Client: My target is a Clostridia RNA polymerase sigma-70 factor of the ECF subfamily: MNMDDREIIELFFGRSEAAVSATEEKYGAYFRYIAGNILGDARDVEECVNDVLATLWRLIPPAAPANFKAYAGRITRNLALKRLEHNSAVKRSGCDLILDELANVLPDSEEDILGTMLLRDTIHKFLSSLPEKKRRIFLRRYWYMSSIADIAADFGMSEGNVRTTLMRLQQDLRKMLAAEGIEVGK

My starting minibinder is: MSEEEIVEKGLKAGEKVLDAYKKGKVSEKAKKIVEKLIKLLKEGSPKEKQIIFFLLILADLVN

How does it sit?

Consultant: Every structure and binding outcome here is computed, with no experiment behind it. The binder has 63 residues, and every higher number I mention belongs to the target.

Binder helix 3 lies along a largely hydrophobic surface. F54 nestles among L127, F138, L139, Y142 and W143, with I51 against L102 and V105, and L58 against I123 and L173. Helix 2 rests I33 on L119 and pairs K36 with D112, while the preceding loop hydrogen-bonds to the target's C-terminal backbone.

Client: What does A30D+I57A do?

Consultant: Predicted affinity falls sharply, and no reliable pose emerges. A30 grazes target E183 and V184 in the starting design, and I57 grazes Y142. Aspartate may repel E183, and alanine may remove useful hydrophobic bulk, but their effects can't be separated.

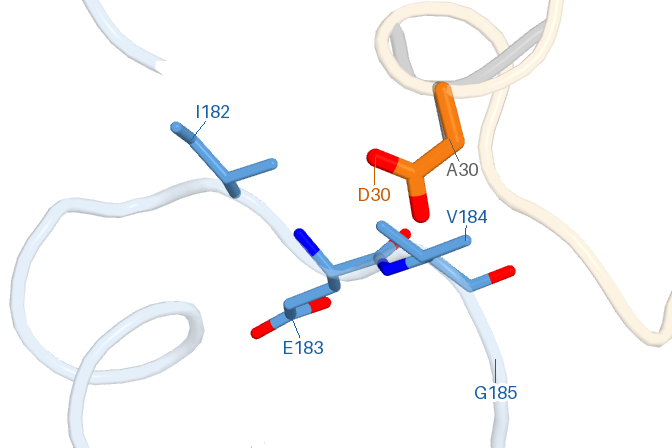
A30D overlaid on the earlier pose near target E183 and V184, with the old side chain gray, the new one orange and target residues blue. The close-ups each come from a single predicted structure, whose polar contacts are dashed; the discussion ignores those that don't recur across predictions.

Client: And I51V?

Consultant: This candidate ranks higher and becomes the baseline, the design that later changes build on. Valine keeps target E101, L102 and V105 but trades W143 for L106. Binder I57 settles onto Y142, while L40 leaves P107. The shorter side chain may let helix 3 seat more comfortably.

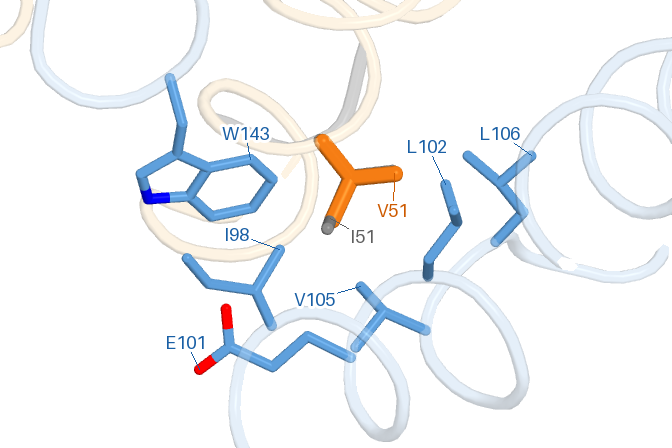
I51V beside target E101, L102, V105, L106 and W143.

Client: How about E48L+F54Q+L58F+A59P?

Consultant: It is far less likely to bind, by the model, which cannot place it reliably. In the baseline, E48 touches V105, F54 and L58 sit against F138 and Y142, and A59 skims V184. A polar glutamine in that hydrophobic patch and a proline within helix 3 are both plausible causes.

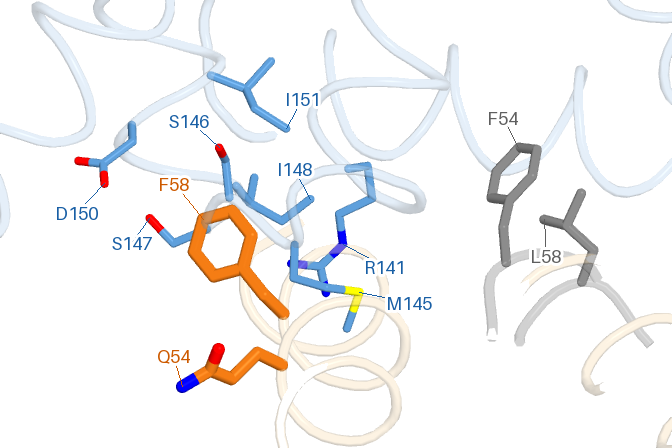
F54Q and L58F overlaid on the earlier pose, with target R141, M145 and I148.

Client: What happens with L55W?

Consultant: It ranks far lower, without a dependable pose. Leucine here on helix 3 fits against target L102, L119 and R120, a space probably too tight for tryptophan's rings.

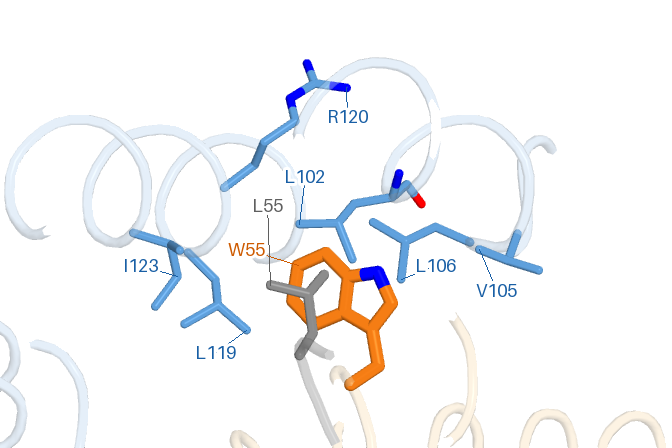
L55W with target L102, L119, R120 and I123.

Client: And S2R+L61P?

Consultant: The pair is predicted to bind much worse, and its placement is uncertain. S2 has no lasting target contact, whereas L61 touches F138 and Y142 and hydrogen-bonds through its backbone to Q170. I suspect proline distorts the end of helix 3, though it isn't tested alone.

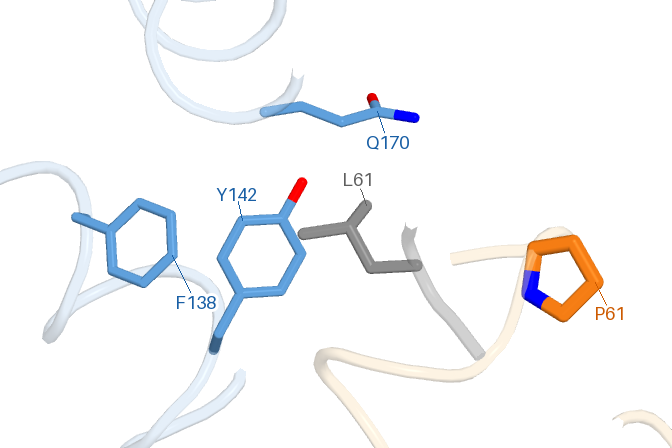
L61P overlaid on the earlier pose near target F138, Y142 and Q170.

Client: What about L40R+L58V?

Consultant: The modelled interface improves, and both changes carry forward. On helix 2, a leucine with no steady partner becomes an arginine forming a salt bridge with target D112. V58 keeps I123, F138 and L173 but releases Y142, and binder F54 gains I123. Charge pairing, a better fit or both could be responsible.

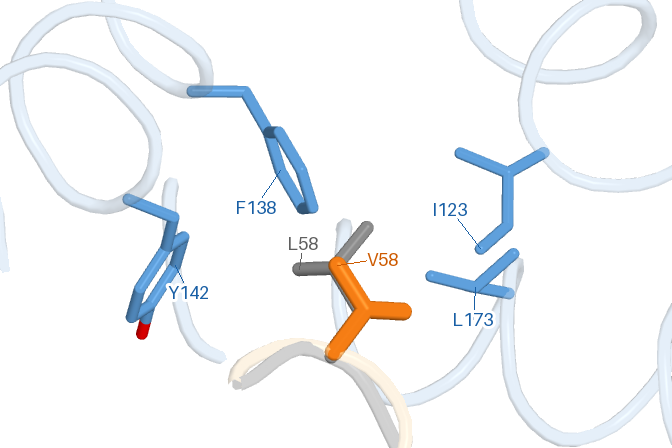
L58V among target I123, F138, Y142 and L173.

Client: How does A30L fare?

Consultant: Predicted affinity rises, making this the baseline. Leucine on helix 2 only brushes target I182, E183 and now V184. Binder K29 shifts its hydrogen bond from the backbone of E180 to that of G181, while I33 loses I182 and L55 loses L119. These contacts don't clearly explain the gain.

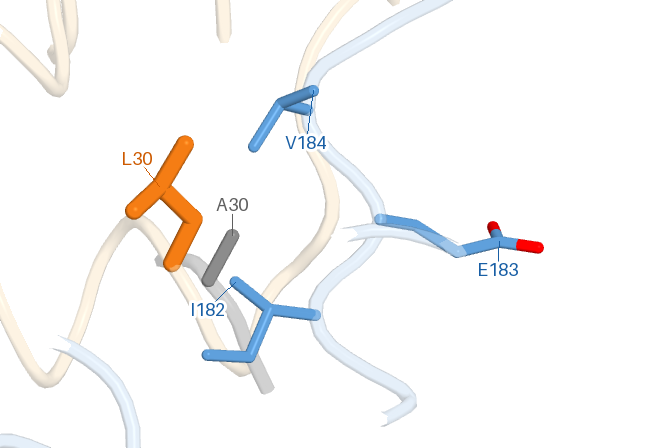
A30L near target I182, E183 and V184.

Client: And S2N?

Consultant: Its rank is essentially unchanged, so S2 stays. Neither residue steadily contacts the target from this N-terminal position.

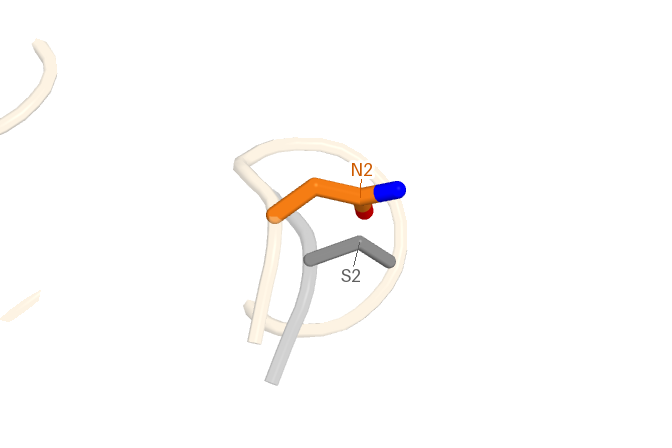
S2N, with no target residue close enough to draw.

Client: What about I52L?

Consultant: Predicted affinity holds about level, and the baseline keeps I52. Both isomers lie against target L106, so branching seems unimportant at this spot on helix 3.

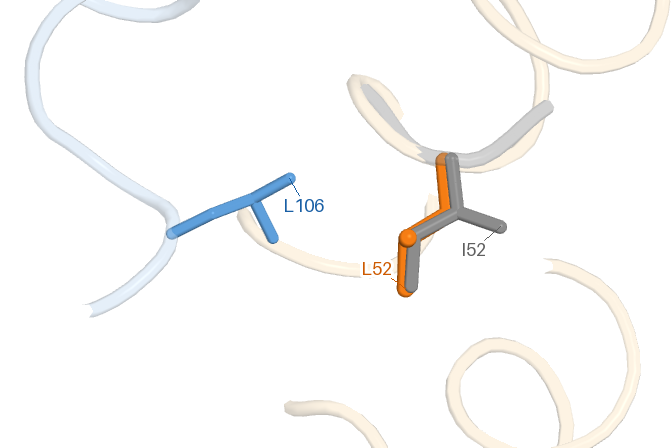
I52L beside target L106.

Client: What does L30Y+V58F do?

Consultant: The modelled interface deteriorates. Tyrosine presses on target V184 and G185, where leucine made only light contact nearby, and phenylalanine reaches beyond I123 and F138 to L119, T122, F126 and L173. But the binder shifts, losing the R40 salt bridge and bringing its K9 near the like-charged R141. The extra packing apparently doesn't repay that displacement.

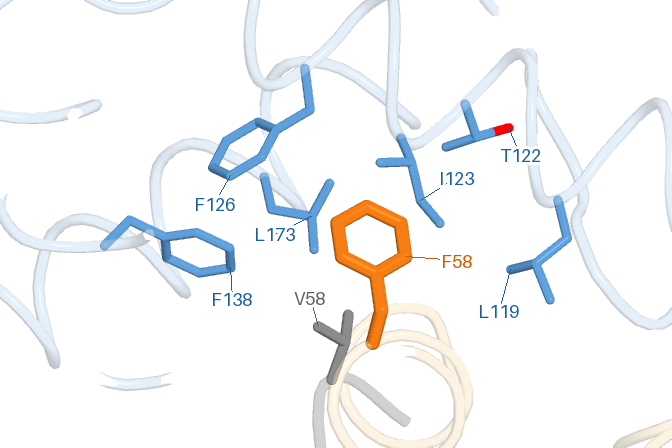
V58F among target L119, T122, I123, F126, F138 and L173.

Client: And K9R+D19E+L61A+V62L?

Consultant: This candidate is predicted to bind better and takes over as the baseline. A61 keeps Y142 but gives up F138 and Q170. L62 picks up Q170 in place of L177, retaining L173, R174 and V184. On helix 1, R9 now skims M145, and position 19 still has no steady partner. Binder S27 also adds a backbone hydrogen bond with E183. Redistributing bulk at the end of helix 3 may help, but no single change can take the credit.

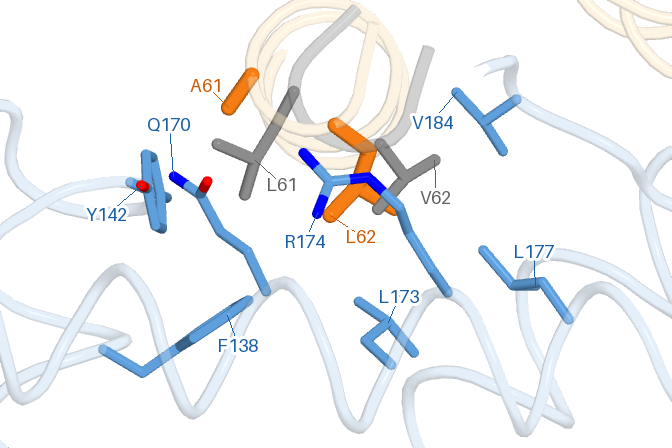
V62L and L61A with target Y142, Q170, L173, R174 and V184.

Client: How about S27L+R40F+V51S+L55V?

Consultant: Predicted affinity falls steeply. L27 loses serine's hydrogen bonds to E183, and F40 exchanges the D112 salt bridge for V105 and P107. S51 abandons the patch around L102 for W143, while V55 moves from R120 to L119 and I123. Lost polar anchors and lost packing at position 51 may both contribute.

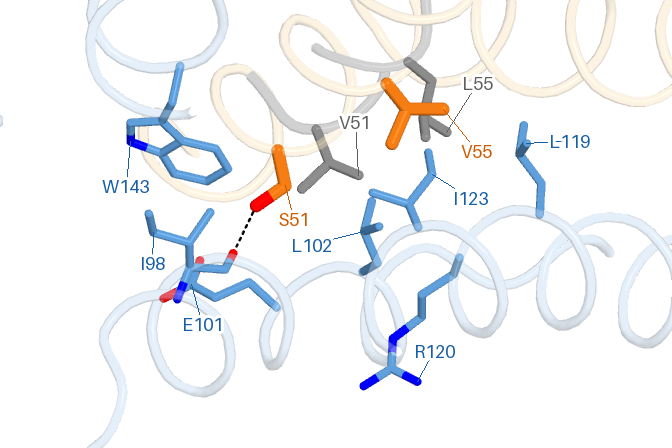
V51S and L55V with target L102, L119, R120, I123 and W143.

Client: What happens with I33K+K36W+E48L+F54M?

Consultant: It ranks much lower, with no trustworthy pose. The changes put a charge where I33 meets L119 and I182, remove K36's pairing with D112, alter a neighbour of V105 and L106, and take F54's ring out of its pocket. Any of them could matter.

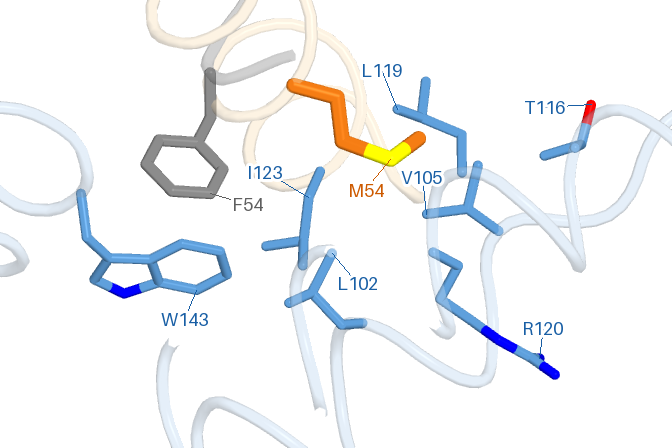
F54M with target L102, L119, I123 and W143.

Client: And E48Q+V51W?

Consultant: By the model, it is less likely to bind. Both positions lose target L106, although tryptophan adds I98 and W143. Binder F54 loses L102 and L55 loses R120, suggesting that the large ring disturbs its neighbours' fit, though E48Q may share the blame.

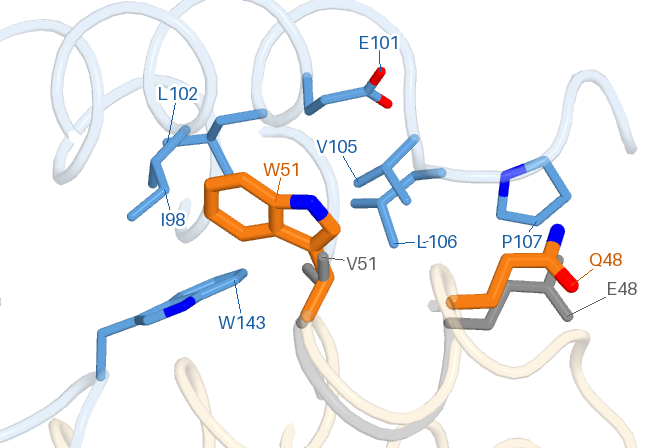
V51W and E48Q near target I98, L102, V105, L106 and W143.

Client: What about R40V+F54W?

Consultant: The modelled interface deteriorates badly. V40 forfeits the D112 salt bridge. W54 adds a hydrogen bond to the backbone of Y142 but loses F138 and L139, so it may fit the pocket less well. Either loss could drive the result.

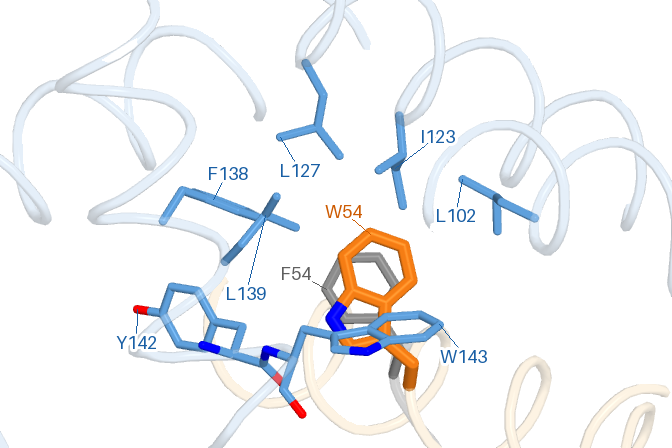
F54W among target L127, F138, L139, Y142 and W143.

Client: Which design comes out best?

Consultant: The one carrying K9R+D19E+A30L+L40R+I51V+L58V+L61A+V62L ranks far higher than the start, with a confidently predicted interface: MSEEEIVERGLKAGEKVLEAYKKGKVSEKLKKIVEKLIKRLKEGSPKEKQVIFFLLIVADALN

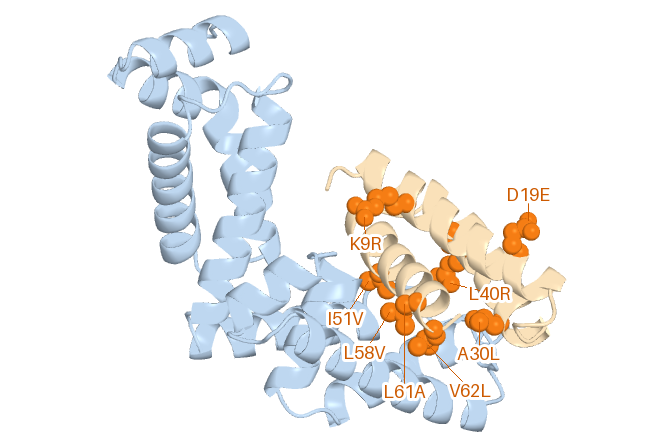
The final complex, with the target pale blue, the binder pale orange and side chains differing from the start as orange spheres.

Client: What does this target want from a binder?

Consultant: The predictions favor a hydrophobic helix face, with phenylalanine at 54 in the pocket around target F138, Y142 and W143. Around it they favor modest side chains: valine at 51 and 58, leucine at 55, either isoleucine or leucine at 52, and alanine at 61 beside leucine at 62. On helix 2, they favor aliphatic residues at 30 and 33 near target I182, and positive charges at 36 and 40 facing D112. Serine at 27 hydrogen-bonds to the target's backbone.

They argue most directly against tryptophan at 55. From combined changes only, they also disfavor aromatics at 51 or 58, replacing F54, proline in helix 3, and removing the charges that face D112.